Variants of an antibody Fv against an actinomycete SCP domain

A tyrosine on a glycine-rich loop stood out at this site, because both chains of the starting antibody leaned against it. It belonged to our target, an SCP domain-containing protein from Actinomycetes. Every structure and binding effect here was computed rather than measured, and any of them could be mistaken.

The target sequence was: MNSQRSKAGCRAVRANSALQTAAQRHSADMAAKDYFSHTSKDGRTFADRIRAAGYRGSTIGENIAAGQSTASAVMRSWMASSGHRANILNCSFTALGVGHATGGSYGHYWTQDFGG

The starting Fv was: VH: EVQLLESGGGLVQPGGSLRLSCAASGFDFDDSPMSWVRQAPGKGLEWVSSILDDDDPTYYADSVKGRFTISRDNSKNTLYLQMNSLRAEDTAVYYCARLFAGRDRKGYATAVWGQGTTVTVSS VL: QAVLTQPASLSASPGASASLTCTLRSGINVGLYNVTWYQQKPGSPPQYLLRYRSDSDKQQGSGVPSRFSGSKDASANAGILLISGLQSEDEADYYCMIILDGKWVFGGGTKLTVL

Predicted structure:
Amino acid sequence: MNSQRSKAGCRAVRANSALQTAAQRHSADMAAKDYFSHTSKDGRTFADRIRAAGYRGSTIGENIAAGQSTASAVMRSWMASSGHRANILNCSFTALGVGHATGGSYGHYWTQDFGG
Amino acid sequence: EVQLLESGGGLVQPGGSLRLSCAASGFDFDDSPMSWVRQAPGKGLEWVSSILDDDDPTYYADSVKGRFTISRDNSKNTLYLQMNSLRAEDTAVYYCARLFAGRDRKGYATAVWGQGTTVTVSS
Amino acid sequence: QAVLTQPASLSASPGASASLTCTLRSGINVGLYNVTWYQQKPGSPPQYLLRYRSDSDKQQGSGVPSRFSGSKDASANAGILLISGLQSEDEADYYCMIILDGKWVFGGGTKLTVL
């Protein structure tokens, strides 16, 4: 992650416990309920999830993926997608949380939550 | 009731184009990754392409990459496959498929395939 | 080497059990993957039977009898579909599938004949 950001001239993002909690909960929810969306089955947006976990920043973003069994595989997939790459290379972000859950039909569910 | 209904198949010459559609009903289409799978006459199943959601994660089999484009319109509950530069080996029944055997709003586990639409590429 | 290998055919008697194997390529560990099974009868689309990752993470398809079950043989690096109490209507082609880095990979299919 931060190697790609450095090449683009961005500051490194730092791990954030609230973003980590939100990302992990969402990955677990997608795996348990067998769906793939930025919107939870109960209607909450990723912004709602991030705030519920205690993150107070207003600049936020989210990437999700399913089916990749390693972090390096998921990073390759995200960097190959223009929308996902734009979040990773957004220099306004300073904080990151990552979630990974196993289970469900795709076997692996990943969430990146970004904060600025 | 969960349904997937493919359309748009037909006879086309090599090098031609077709657009397949798959109308979905009875489940949360917006939350469901969708796929196309094909089966040539007398052959096994071959995955063609998947689209996960509105964040543009799409996947293609090597045999169709650069020629086929998967897309979806969540407002119409419809999955599409644009097929260009068609070849004889693309002749198959094309199925729209939902991988998630997760529960619908009534709690039933439904993993659904459509009935298929036939594409024949022949001069 | 194929990613998933299934025997082309298998025969068994009514009332017996059939054990259908889906062997993963060396270097791809079956323990890490959700093995999904489909049944296909002539002239019909495939139908979902079940998926199996582990005893605590598995799912039976709607309407699929409990005599169909999934498991794994770690020493053989294989997913297993067990069909007990075979009935004539179980005669069909059976496909396994895994998700490999977002892509669906099917086995070649096994034609099960019930004699």

HC and LC mark the antibody's heavy and light chains, each numbered sequentially, and residues with neither label are the target's. Our tyrosine was Tyr106, and it shared several heavy-chain partners with Phe36 on another loop.

Consider HC p.Asp31Tyr, in CDR-H1. Relative to the start, predicted affinity was raised. The aspartate had formed a salt bridge with Lys41 and a hydrogen bond to Ser37. Tyrosine traded these for packing along Ser37, Ser40 and Lys41 and a hydrogen bond to the Ser40 backbone, while keeping the contacts with Tyr35 and the Phe36 backbone. Elsewhere, LC Gly102 gained a backbone hydrogen bond with Gly67, and HC Asp55 lost its bond to His38. Covering this loop was perhaps worth more than pairing its charge. This mutant became the parent sequence, the basis for further mutations and comparisons.

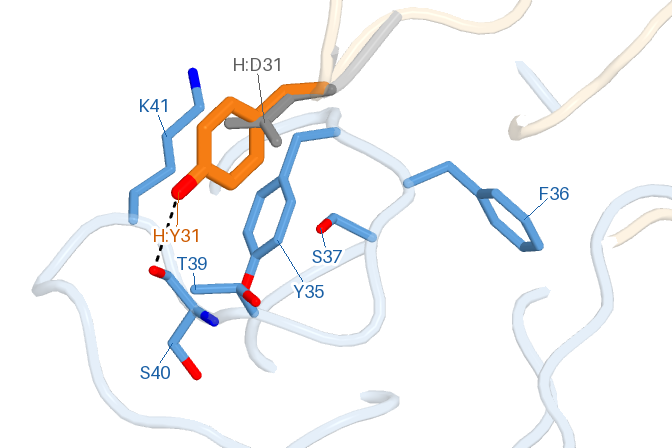
HC p.Asp31Tyr is shown beside Tyr35, Ser37, Ser40 and Lys41, with the old side chain gray, the new one orange and the target's residues blue. In every panel, a dashed line is a polar contact in that particular model; some don't hold up in repeat predictions, and the text doesn't count them.

It seemed that LC p.Arg53Leu, placed in CDR-L2 of the parent sequence, was highly unfavorable to predicted binding. Arginine had rested against Thr102 and hydrogen-bonded to the Gly107 backbone. A leucine side chain cannot donate that bond, a plausible cause, although the mutant could not be placed reliably on the target.

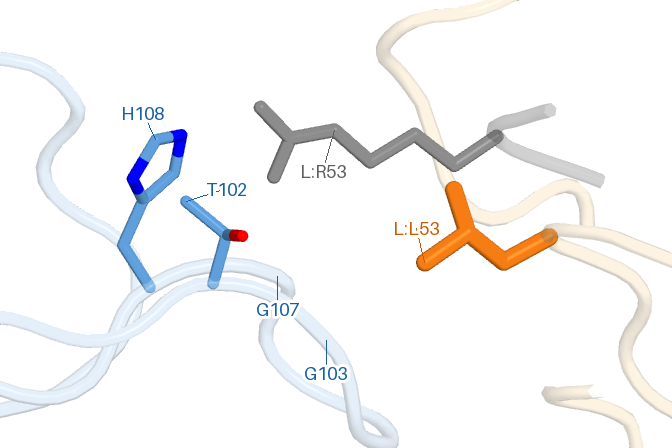
LC p.Arg53Leu is shown with target Thr102 and Gly107.

Back in CDR-H1, HC p.Tyr31Thr was an affinity-reducing change in the modelled complex. Threonine only grazed Phe36, giving up the tyrosine's packing and hydrogen bonds, and LC Trp104 lost its bond to Tyr106. A hydroxyl on so short a side chain apparently could not replace the ring's reach.

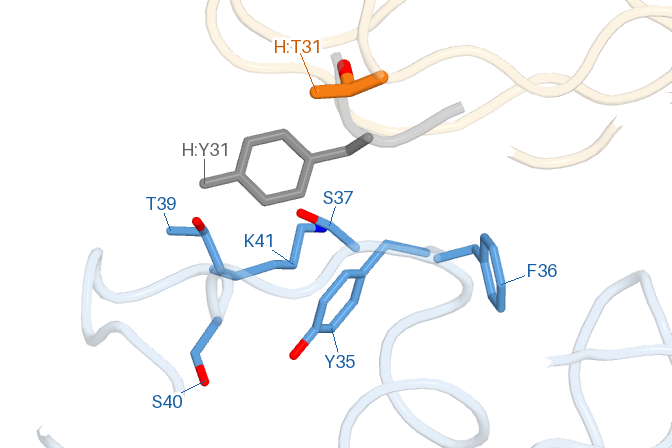
HC p.Tyr31Thr is shown with target Tyr35, Phe36, Ser40 and Lys41.

Once HC p.Leu99Pro was made in CDR-H3, the antibody was expected to grip far more loosely than the parent sequence. Leucine had lain against Ser105 and Tyr106, whereas proline held no lasting contact. HC Phe100 gained packing on Tyr106 but left Asp34, and the bond from LC Trp104 to Tyr106 disappeared. Proline probably removed useful hydrophobic surface, and may also have bent the antibody loop.

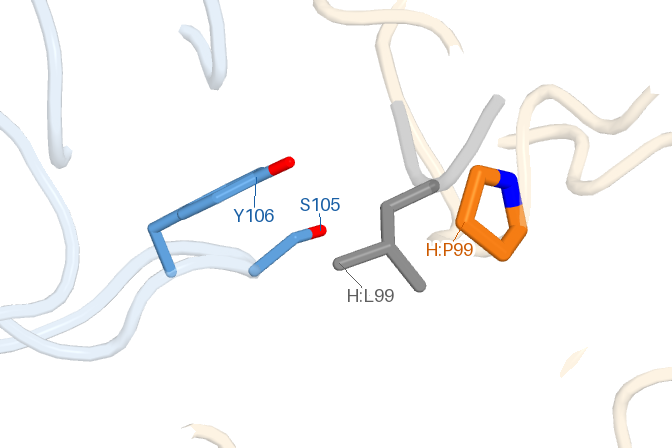
HC p.Leu99Pro is shown with target Ser105 and Tyr106.

With HC p.Leu52Met/LC p.Gly102Ser introduced, the antibody became a tighter binder in the prediction. In CDR-H2, leucine had touched Phe36 and Ala66; the flexible methionine spanned Phe36 and Tyr106. In CDR-L3, serine kept glycine's backbone bond with Gly67 and added hydrogen bonds to Gln68 and the Ala66 backbone. HC Tyr59 also gained a bond to Ser77, and HC Phe100 gained packing on Phe36 and Tyr106. Either mutation might have been responsible, and both entered the parent sequence.

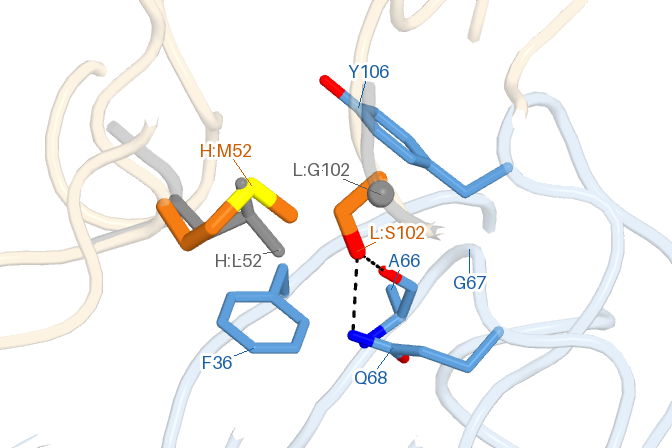
HC p.Leu52Met/LC p.Gly102Ser is shown with target Phe36, Ala66, Gly67, Gln68 and Tyr106.

Now take HC p.Asp56Tyr/LC p.Ile99Thr. Computed affinity fell far below that of the parent sequence. The CDR-H2 aspartate had hydrogen-bonded to Ser81 and the backbones of Ser82 and Gly83, while the CDR-L3 isoleucine had nestled against Gly67 and Tyr106. No dependable arrangement emerged for the mutant. A bulky ring might have disrupted the polar contacts, or threonine might have offered too little hydrophobic surface; the pair left this unresolved.

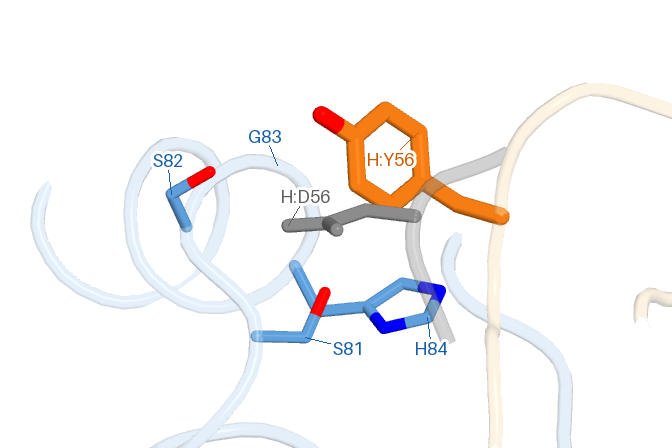
HC p.Asp56Tyr is shown with target Ser81, Ser82, Gly83 and His84.

HC p.Pro57Ser, in CDR-H2, appeared strongly unfavorable to modelled binding. Proline had sat against His84, in a target helix, and the serine mutant's position on the target was uncertain. The proline ring may have supplied both a packing surface and a stiffness that serine lacked.

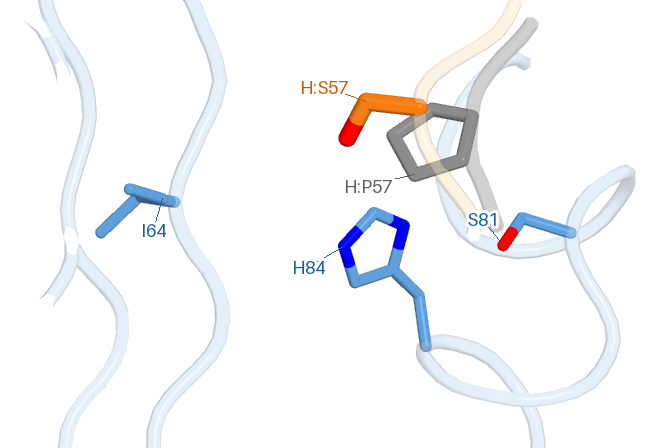
HC p.Pro57Ser is shown with target Ile64, Ser81 and His84.

The mutant HC p.Tyr59Gln/LC p.Ile99Phe brought a large predicted reduction in affinity. The CDR-H2 tyrosine had hydrogen-bonded to Gln68 and Ser77, and the isoleucine had fitted against Gly67 and Tyr106. The new contacts could not be trusted. Glutamine may have fallen short, or phenylalanine may have crowded its neighbors, but neither was tested alone.

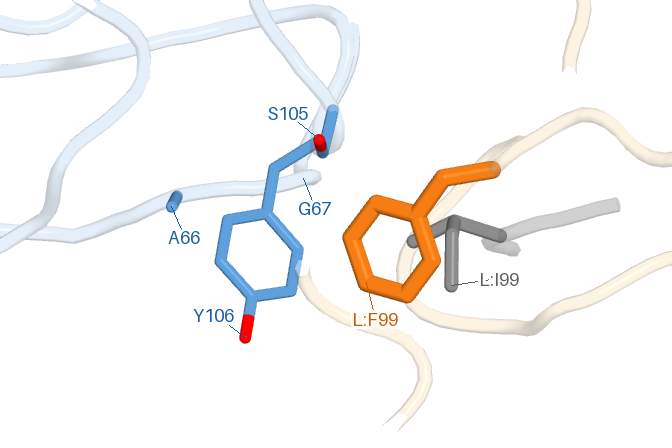
LC p.Ile99Phe is shown with target Ala66, Gly67, Ser105 and Tyr106.

Once HC p.Phe100Ala was made in CDR-H3, the antibody was predicted to grip more tightly than the parent sequence. Phenylalanine had pressed against Asp34, Tyr35, Phe36, Ser105, Tyr106 and Tyr109. Alanine merely brushed Asp34 and Ser105, and HC Asp56 lost its packing on Ser81. The contacts did not explain the gain, though the ring might have been a strained fit. The alanine was carried into the parent sequence.

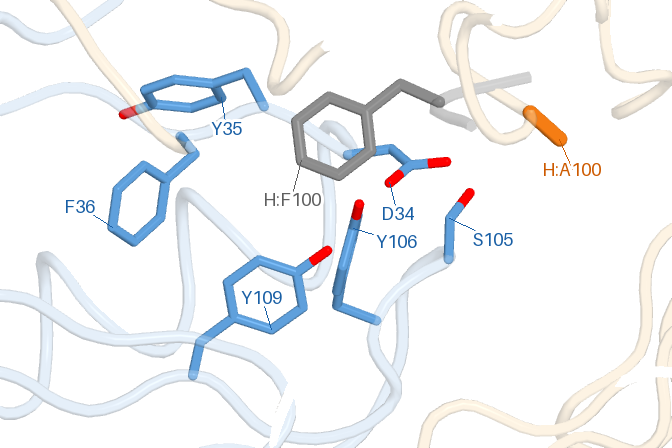
HC p.Phe100Ala is shown with target Asp34, Tyr35, Phe36, Ser105, Tyr106 and Tyr109.

After HC p.Asp104Gly/p.Arg105Lys was introduced, the modelled antibody was neither appreciably tighter nor weaker. These CDR-H3 positions had no persistent target contact before or after, which probably explained their tolerance. HC Asp56 picked up a hydrogen bond to His84, but the parent sequence stayed as it was.

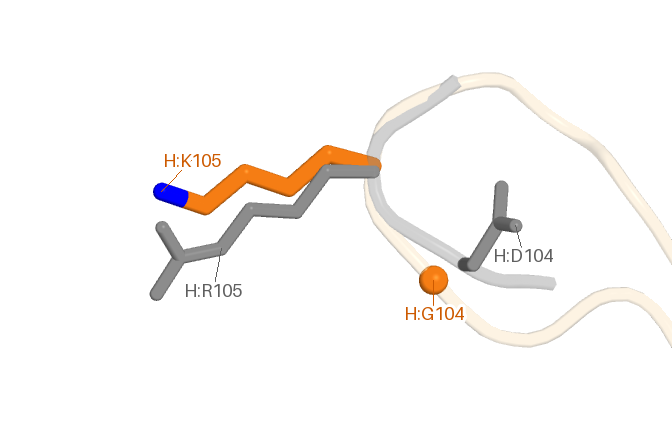
HC p.Asp104Gly/p.Arg105Lys is shown with no target residue near enough to draw.

Consider next HC p.Ala101Asn/LC p.Trp104Glu. Predicted affinity was sharply lowered. In CDR-H3, asparagine skimmed Asp34 and Ser105 much as alanine had. In CDR-L3, tryptophan had hydrogen-bonded to Tyr106, which glutamate scarcely reached. LC Leu32 lost its backbone bond to His108, although LC Arg51 gained a bond to the Gly104 backbone. Swapping a large ring for a charge beside Tyr106 looked the likelier cause, but it was not isolated.

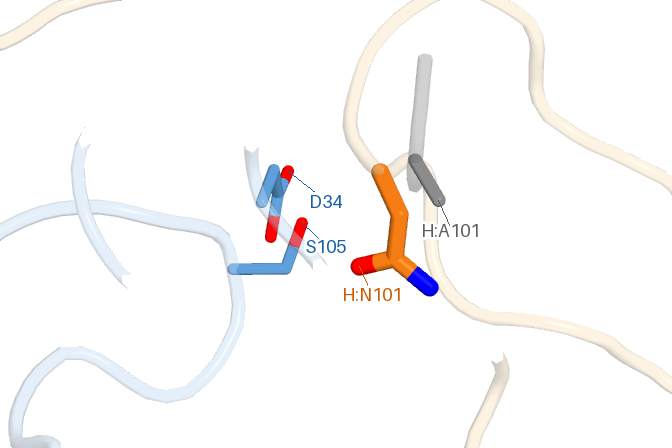
HC p.Ala101Asn is shown with target Asp34 and Ser105.

It seemed that HC p.Ala101Ser, placed in the parent sequence, was inconsequential for computed binding. Serine settled against Asp34, which alanine had only grazed, and HC Asp56 gained packing on His84. These additions apparently counted for little, and the mutation was not kept.

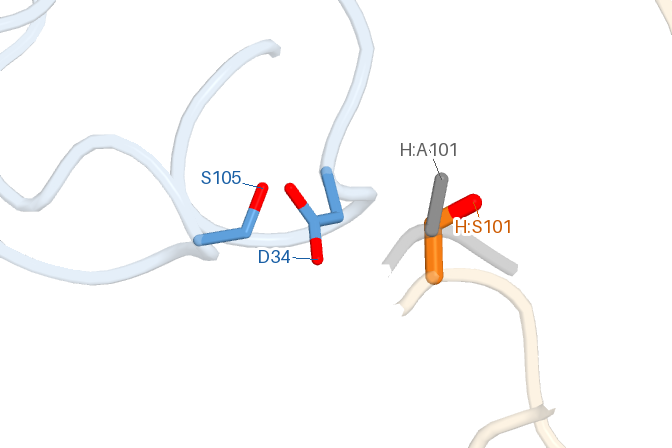
HC p.Ala101Ser is shown with target Asp34 and Ser105.

For the modelled complex, HC p.Tyr31Asp/p.Ala101Ser was an affinity-reducing change. Aspartate recovered the salt bridge with Lys41 but surrendered the packing along Ser37, Ser40 and Lys41 and the bond to the Ser40 backbone. Serine, like alanine, hardly met Asp34 or Ser105. Since the serine alone had been neutral, losing the tyrosine most likely accounted for the drop.

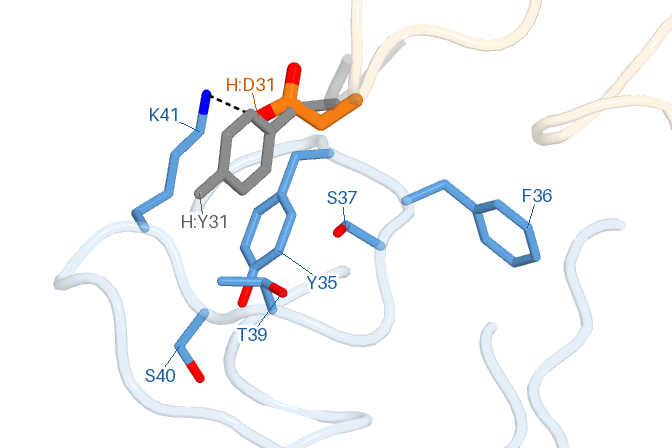
HC p.Tyr31Asp is shown with target Tyr35, Ser37, Ser40 and Lys41.

Once HC p.Asp53Gly was made in CDR-H2, the antibody was expected to hold about as tightly as the parent sequence. Aspartate had leaned on Phe36, and glycine all but lost that contact. A carboxylate against an aromatic ring presumably contributed little, and the parent sequence was retained.

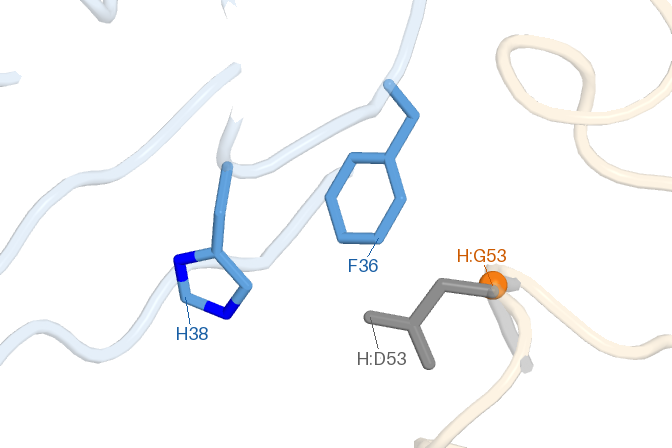
HC p.Asp53Gly is shown with target Phe36 and His38.

The best design overall therefore carried HC p.Asp31Tyr/p.Leu52Met/p.Phe100Ala and LC p.Gly102Ser. Its predicted binding ranked far above the start, and its interface was modelled with moderate confidence.

Its sequence was: VH: EVQLLESGGGLVQPGGSLRLSCAASGFDFDYSPMSWVRQAPGKGLEWVSSIMDDDDPTYYADSVKGRFTISRDNSKNTLYLQMNSLRAEDTAVYYCARLAAGRDRKGYATAVWGQGTTVTVSS VL: QAVLTQPASLSASPGASASLTCTLRSGINVGLYNVTWYQQKPGSPPQYLLRYRSDSDKQQGSGVPSRFSGSKDASANAGILLISGLQSEDEADYYCMIILDSKWVFGGGTKLTVL

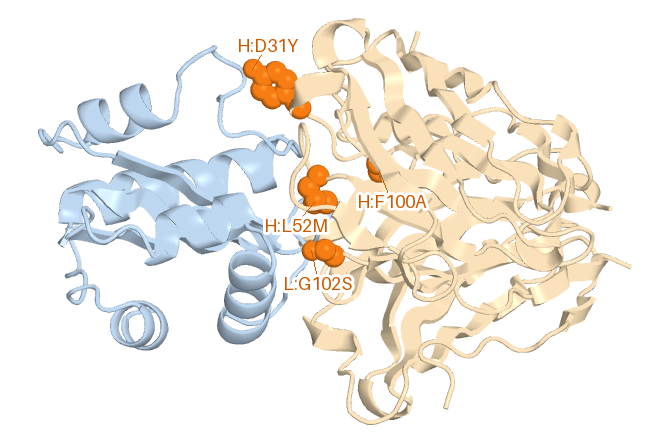
The whole final complex is shown with the target pale blue, the antibody pale orange and the side chains that differ from the start as orange spheres.

So what did this target want? The predictions favored tyrosine at HC 31, lying along the loop from Tyr35 to Lys41. Around Tyr106 they favored a largely hydrophobic setting of HC Pro33, HC Leu99 and LC Ile99, with LC Trp104 supplying a hydrogen bond. HC Met52, reaching Phe36 and Tyr106, was favored jointly with LC Ser102, bonding along Ala66 to Gln68. The preferred design also kept LC Arg53 at the Gly107 backbone, HC Pro57 against His84, and the hydrogen-bonding side chains of HC Asp56 and HC Tyr59. At HC 100, small alanine was preferred to phenylalanine despite making less contact.

The predictions argued against aspartate or threonine at HC 31, proline at HC 99, serine at HC 57 and leucine at LC 53. They also advised caution at HC 56, HC 59, LC 99 and LC 104, though only through paired mutations. They left room for glycine at HC 53, serine at HC 101 and the changes tried at HC 104 and HC 105, where contact was modest or absent.